User: The target is a DUF4142 domain-containing protein from Pseudomonadota: MTIKLTTAAAAIALLFSTGGALGNDKPTDPQIAHIAYTAGVLDVEAAKQAIATSKNKTVVEFAESMLRDHESVNKQALDLVKKLNVTPEDNDTSKSLSQAAEAKRQELAKLKGGEFDKAYIEHEVAYHKQVNGALETLLIPSAQNAELKSLLETGLKLFQGHQQHAEHVAAALK

The starting minibinder is: SKERLKKLLKFLREQAELLMELMDELEKEIDSDDPSVAVKRSDVAQQIATTIIMIITTAASIRTL

The predicted pose of the binder on its target:
């Protein structure tokens, strides 16, 4: 317990000393838009993988709701940035999310049946928990444009429902 | 702003706990000779990288309160 906390602190200190501060500045509205859109696209891709792989009706129905809901929110985000004449801007957070999602897709691609179902749903729980926390504590408070902030707030409520849904499916698979 | 600091600290603590869990995952596989461990290790390492970015960004938000 204490040793594990010391180990985590050492890992964080090493990254600060070797590469500088990644994500150290508050994100701008173009960056926030890019992060939110990227997170939604990556979950659509994960849902498509689950729909193609899983034979479990509960998992497939969950993945189908992820696909529909994130595609809808992604469309609203694109319409809003067009309305605002904002060009989404790539950034270290978006790149990191994309890299983590690619690695997760490759890991899941090696799994089948119940092992795939469990790993996919556990990923969806962790992914939504992390992204929802970032939305609530980092992105929404940093958003300057009121319409962007409002879209993010509405999205967060929907994605918190997704997190709860994923948690219920995870419990059902145990 | 007191409420905002509480939310930031809660998220920061959650990310630190996640980081520890991810390190535990890597530790389980240190002695493994199974070639499939490389794919899982890559997956866990990328999750660590994302979690560290969340930690750095959260700390920056606290610094600027």

Where does it sit?

Model: Its two helices face a largely helical site around target residues Asp92 to Lys110 and His123 to Pro141. The structures are predictions, and every binding verdict is computed from them rather than measured. Each mutant is built on and compared with the incumbent, the best design so far.

User: I'm tempted to drop Lys7 to Gln, Leu19 to Tyr and Arg63 to Thr. Lys7 salt-bridges target Glu136, Leu19 has no partner, and Arg63 grazes target Asn24. Would I miss a better binder?

Model: No, predicted binding declines sharply, with no reliable pose. Losing the bridge may contribute.

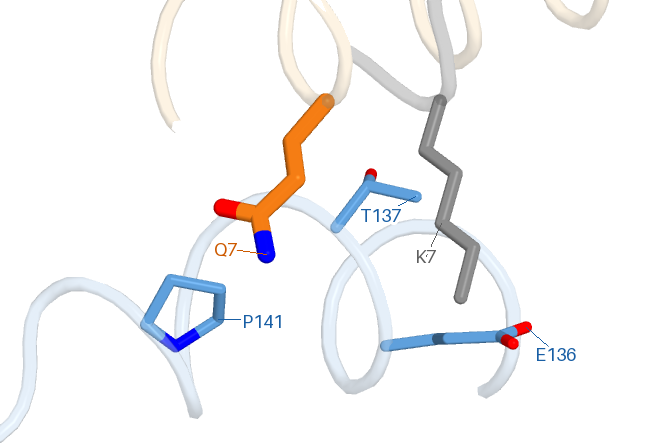
Lys7 to Gln near target Glu136 and Thr137, with the old side chain gray, the new orange and the target blue. Only one of the repeated predictions is pictured each time, with dashes for its possible hydrogen bonds; the text follows the consensus of the predictions, so the two can differ.

User: What's your estimate for Ser36 to Asn with Ile56 to Gln? Ser36, in the loop, has no partner; Ile56 touches target Leu22.

Model: Binding strengthens, by this estimate, making this the incumbent. Asn36 replaces binder Val39 against target Lys110, and Gln56 meets target Gly23. Either could be responsible.

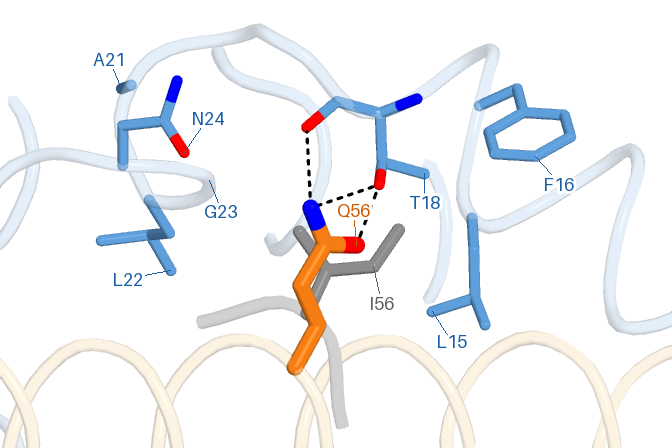
Ile56 to Gln near target Leu22 and Gly23.

User: Ala16 to Ser and Thr57 to Ile: tighter, looser or the same? Only Thr57 makes contact, with target Leu22 and Leu138.

Model: Predicted far looser. No dependable pose emerges to explain why.

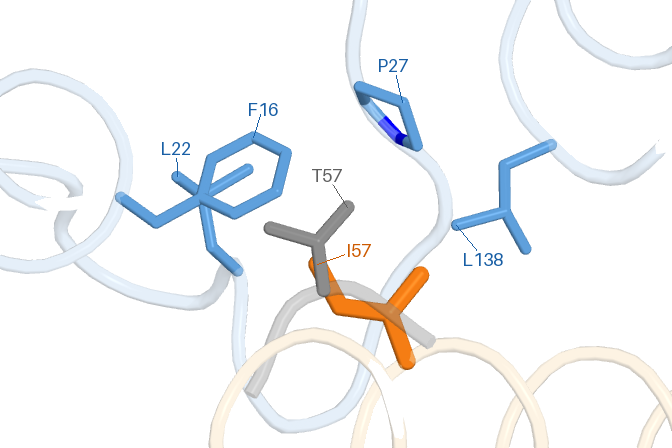
Thr57 to Ile near target Leu22 and Leu138.

User: Can I drop Leu8 to Gly with Phe11 to Tyr? Leu8 touches target Thr137; Phe11 covers target Gly133, Ala134, Thr137 and Leu138.

Model: You can; predicted binding is about the same. Gly8 barely reaches Thr137, but Tyr11 hydrogen-bonds to target Gln130's backbone, perhaps compensating.

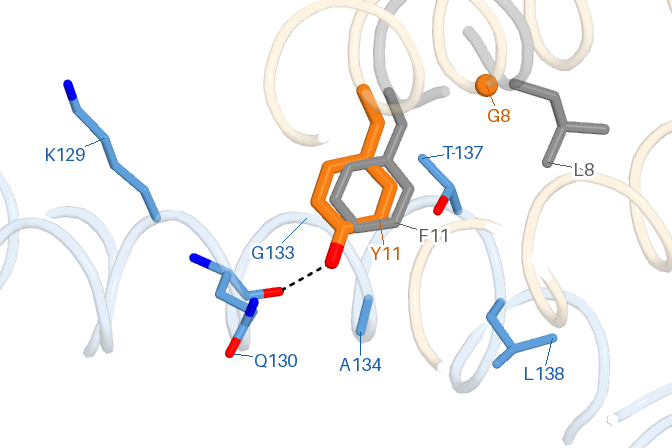
Leu8 to Gly and Phe11 to Tyr near target Gln130 and Thr137.

User: Your estimate for Thr51 to Leu, Gln56 to Thr and Thr57 to Val? Thr51 hydrogen-bonds to target Gln130; the others touch target Gly23, Leu22 and Leu138.

Model: Modelled binding weakens greatly. The pose shifts, Thr56 loses contact, and Leu51 and Val57 meet target Leu5 and Phe16, respectively. Binder positions 15 and 51 both lose hydrogen bonds to Gln130, a plausible cost.

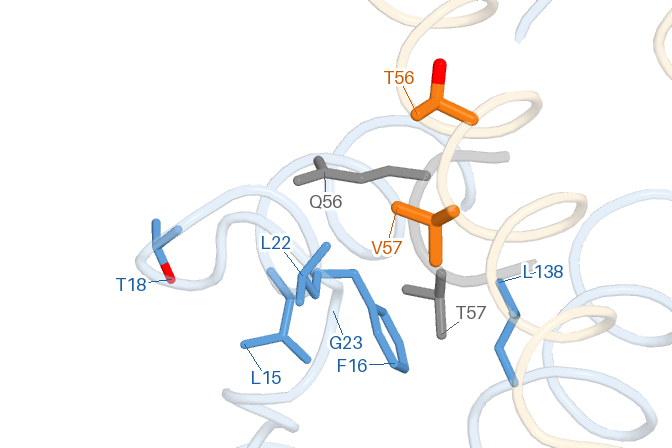
Gln56 to Thr and Thr57 to Val near target Phe16, Gly23 and Leu138.

User: A verdict on Arg4 to Ser with Ala60 to Asn? Arg4 hydrogen-bonds to target Thr137's backbone and touches Pro141; Ala60 meets target Asn24.

Model: About the same, as predicted. Ser4 loses contact and Asn60 only skims the target, so these peripheral contacts seem dispensable.

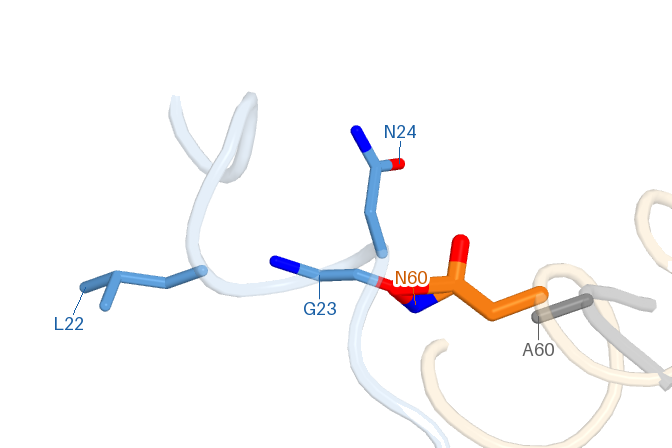
Ala60 to Asn near target Gly23 and Asn24.

User: Neither Leu26 nor Glu27 touches the target. Would dropping Leu26 to Glu with Glu27 to Ile cost me a better binder?

Model: No, expected binding is similar. The pose shifts, but both positions stay off the interface.

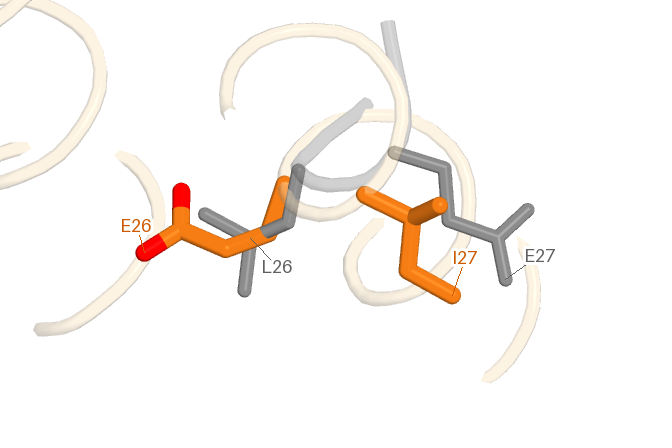
Leu26 to Glu and Glu27 to Ile, with the old binder laid onto the new pose.

User: How would you estimate Arg4 to Gln with Leu8 to Met? Both contact target Thr137, and Arg4 also Pro141.

Model: Predicted binding weakens. Gln4 keeps the hydrogen bond without Pro141, Met8 only brushes Thr137, and the pose moves. Smaller residues were tolerated at both positions, so lost packing explains little.

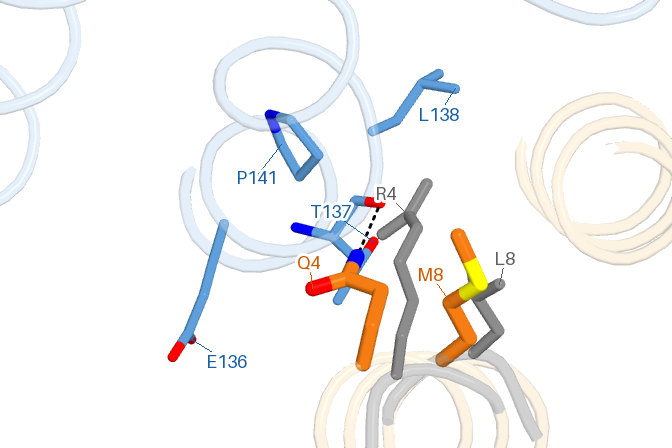
Arg4 to Gln and Leu8 to Met near target Thr137 and Pro141.

User: Tighter or looser with Met54 to Arg and Thr58 to Trp? Met54 rests on target Gln130 and Ala134; Thr58 grazes target Leu138.

Model: Much looser in the prediction, with no credible pose. Burying a charge or crowding in tryptophan could each be costly.

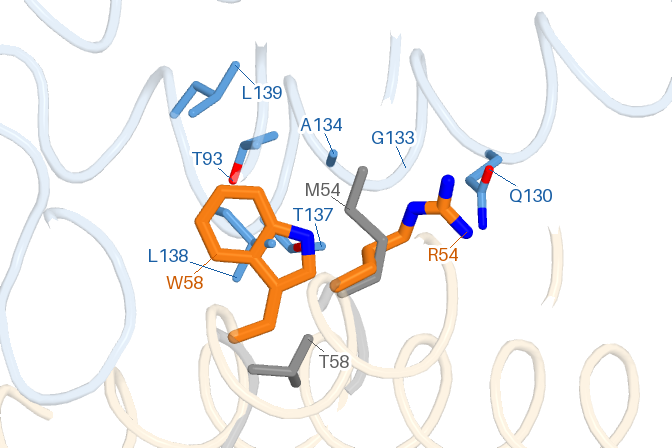
Met54 to Arg and Thr58 to Trp near target Ala134 and Leu138, laid onto the earlier pose.

User: Should I drop Lys7 to Leu with Gln46 to Val? Lys7 pairs with target Glu136; Gln46 lies along target Gln99, Ala100 and Ala103.

Model: Yes, computed binding falls steeply. Leu7 cannot form the salt bridge, and Val46 misses Ala103. Valine's poor fit to helices may also count.

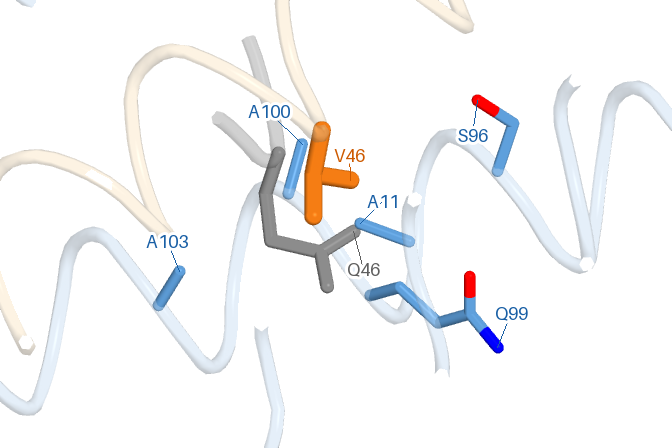
Gln46 to Val near target Gln99, Ala100 and Ala103.

User: Your estimate for Leu8 to Ala, Leu26 to Arg and Ser61 to Ala? Leu8 touches target Thr137, Leu26 nothing, and Ser61 grazes target Leu138.

Model: It weakens greatly, by this estimate. Ala8 barely meets Thr137, and binder Arg4, Phe11 and Asn36 each lose a contact. Since Gly8 was tolerated, the size of the drop is unexplained.

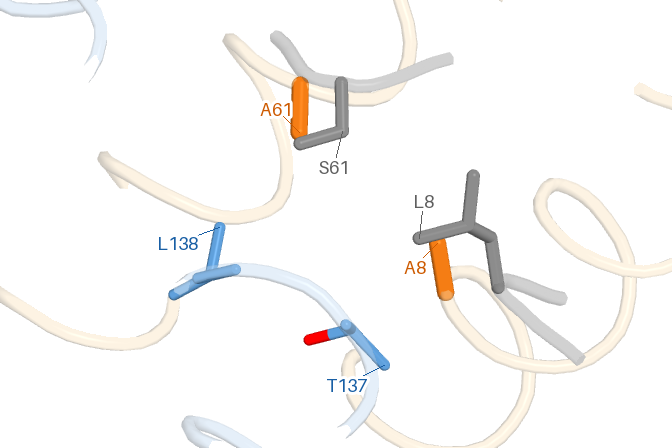
Leu8 to Ala and Ser61 to Ala near target Thr137 and Leu138.

User: A verdict on Gln46 to His with Met54 to Phe? Gln46 touches target Gln99, Ala100 and Ala103; Met54, target Gln130 and Ala134.

Model: Predicted tighter, so it becomes the incumbent. His46 keeps the same partners, while Phe54 adds target Thr93. The broad ring probably fills this space better, though neither substitution is isolated.

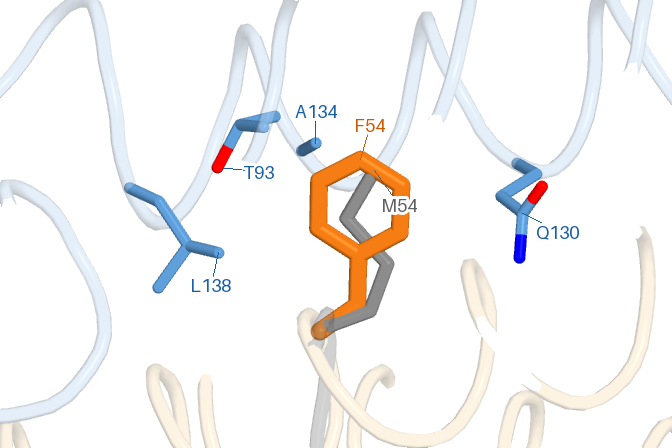
Met54 to Phe near target Thr93, Gln130 and Ala134.

User: I'm tempted to drop Phe54 to His with Gln56 to Glu. Phe54 spans target Thr93, Gln130 and Ala134; Gln56 skims target Gly23. Would I miss anything?

Model: No, predicted binding declines sharply, with no trustworthy pose. Like arginine, histidine may be too polar for position 54.

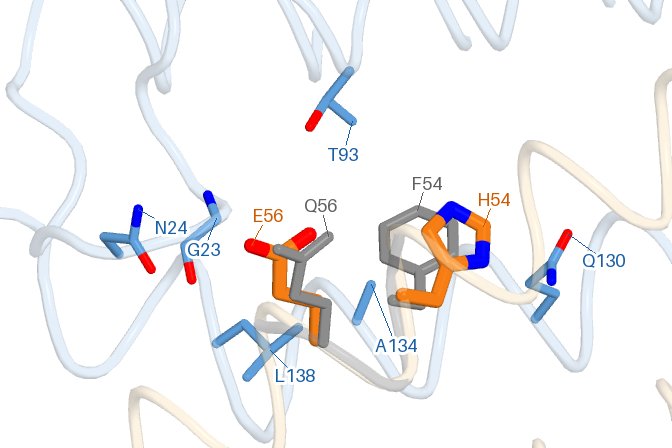
Phe54 to His and Gln56 to Glu near target Thr93 and Gly23, laid onto the earlier pose.

User: Your estimate for Leu8 to Phe, His46 to Tyr and Thr57 to Trp? They touch target Thr137, the Gln99 patch and Leu138, respectively.

Model: Modelled binding weakens greatly. Phe8 keeps Thr137 and Trp57 reaches target Pro27, Ile35 and Leu139, but Tyr46 loses contact. The pose shifts, and binder Thr50 loses its bond to target Ser96's backbone. Bulk may be displacing the helix.

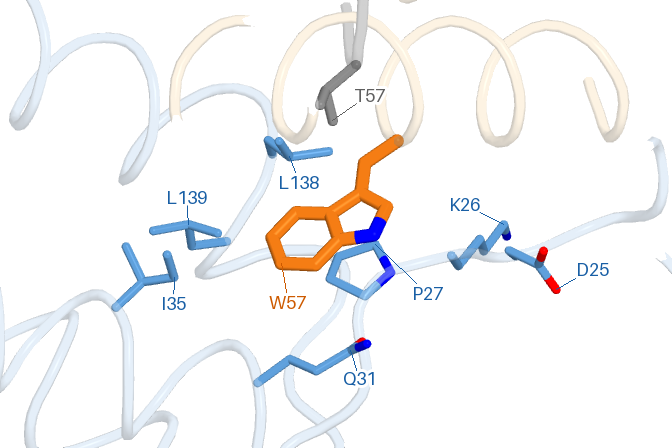
Thr57 to Trp near target Pro27, Ile35 and Leu138.

User: Tighter or looser with Asp43 to Thr and Thr50 to Asp? Asp43 touches target Ala103 and salt-bridges Lys104, close to like-charged Glu107. Thr50 hydrogen-bonds to target Ser96.

Model: Predicted looser. Thr43 hydrogen-bonds to target Ala103 and Glu107, and Asp50 to Ser96 and Leu97. Those bonds may not repay stripping water from Asp50's charge.

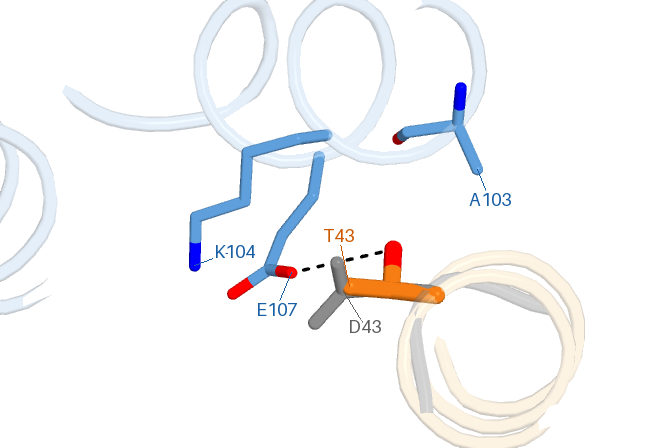
Asp43 to Thr near target Ala103, Lys104 and Glu107, with the old binder laid onto the new pose.

User: Would dropping Phe11 to Tyr with His46 to Ser lose a better binder? Phe11 covers target Gly133, Ala134, Thr137 and Leu138; His46, the Gln99 patch.

Model: No, expected binding is about equal. Tyr11 adds hydrogen bonds to the backbone of target Gln130 and Ala134, perhaps offsetting Ser46, which retains only Ala100.

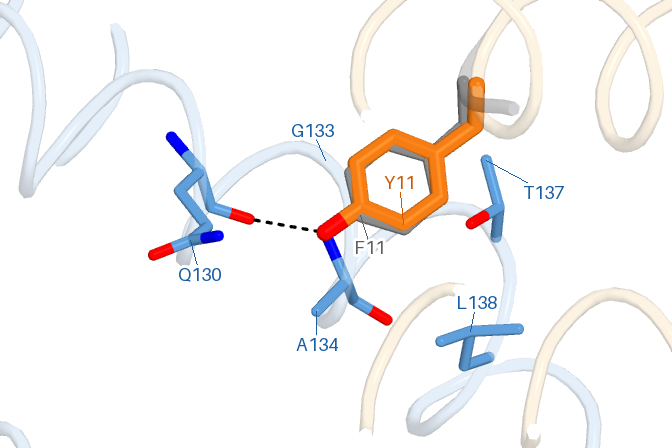
Phe11 to Tyr near target Gln130 and Ala134.

User: Your estimate for Asp43 to Trp, His46 to Ser and Ile53 to Gln? Asp43 bridges to target Lys104, His46 covers the Gln99 patch, and Ile53 brushes target Asp92, Thr93 and Ser96.

Model: Binding is preserved, by this estimate. Trp43 lies on target Ala100, Ala103 and Lys104, Ser46 on Gln99 and Ala100, and Gln53 on Asp92 and Thr93. Binder positions 7 and 43 both lose salt bridges, suggesting neither bridge is essential.

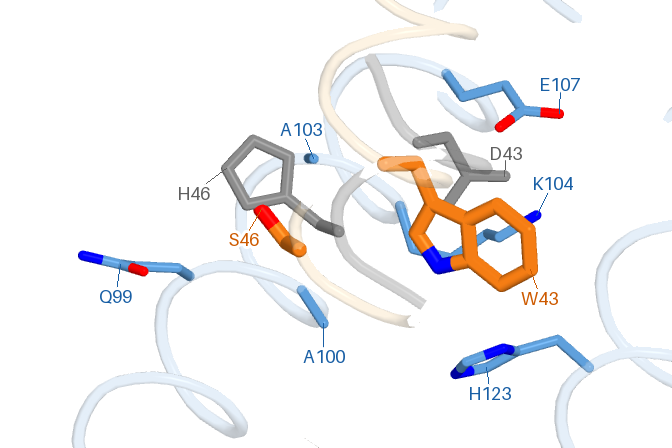
Asp43 to Trp and His46 to Ser near target Ala100 and Lys104.

User: A verdict on Asn36 to Asp with Phe54 to Met? Asn36 touches target Lys110; Phe54, target Thr93, Gln130 and Ala134.

Model: Looser, in the prediction. Asp36 gains a salt bridge to Lys110, but Met54 loses Thr93. The ring's packing seems worth more than that charge pair.

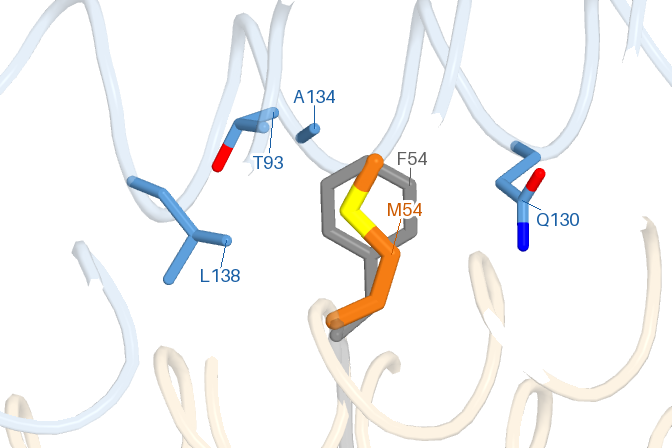
Phe54 to Met near target Thr93, Gln130 and Ala134.

User: I'm tempted to drop Ala16 to Thr, Asp43 to Ala and Thr57 to Leu. Ala16 has no partner, Asp43 sits between target Lys104 and Glu107, and Thr57 touches target Leu138. Would I miss a better binder?

Model: Yes, keep it as the incumbent; predicted binding improves. Thr16 makes no contact. Ala43 rests on target Ala103 and Glu107, shedding both salt bridge and repulsion, while Leu57 meets Leu138. Alanine and leucine both favor helices, which may help, but the credit cannot be divided.

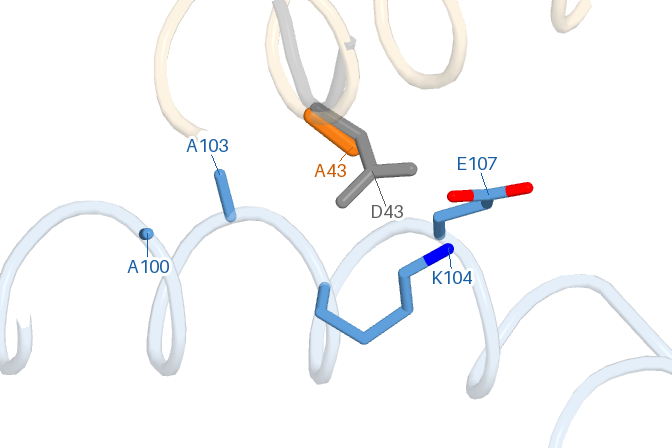
Asp43 to Ala near target Ala103, Lys104 and Glu107.

User: Which design is best overall?

Model: That one, with a confidently modelled interface and far better predicted binding than the start. It carries Thr16, Asn36, Ala43, His46, Phe54, Gln56 and Leu57: SKERLKKLLKFLREQTELLMELMDELEKEIDSDDPNVAVKRSAVAHQIATTIIFIQLTAASIRTL

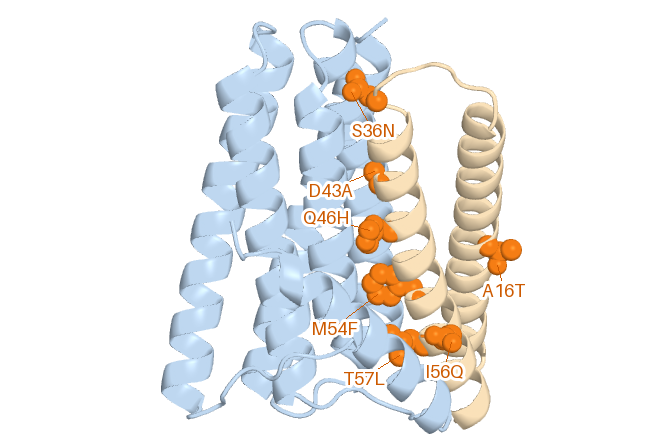
The final complex, target pale blue and binder pale orange, with substituted side chains as orange spheres.

User: What does this target want?

Model: The predictions favor a nonpolar center: Phe or Tyr at binder position 11 over target Gly133 and Ala134, Phe54 between target Thr93 and Ala134, and Leu57 against target Leu138. Neutral hydrogen bonds flank it, from binder Thr50 to target Ser96 and from binder Gln15 and Thr51 to target Gln130. Binder Asn36, Ala43 and His46 suit the stretch from target Gln99 to Lys110.

The predictions disfavor mutants with polar residues at 54, Asp at 50, or Ile, Val or Trp at 57. Both replacements of binder Lys7 also fall in much poorer mutants. Substitutions always come in groups here, so each preference remains an inference.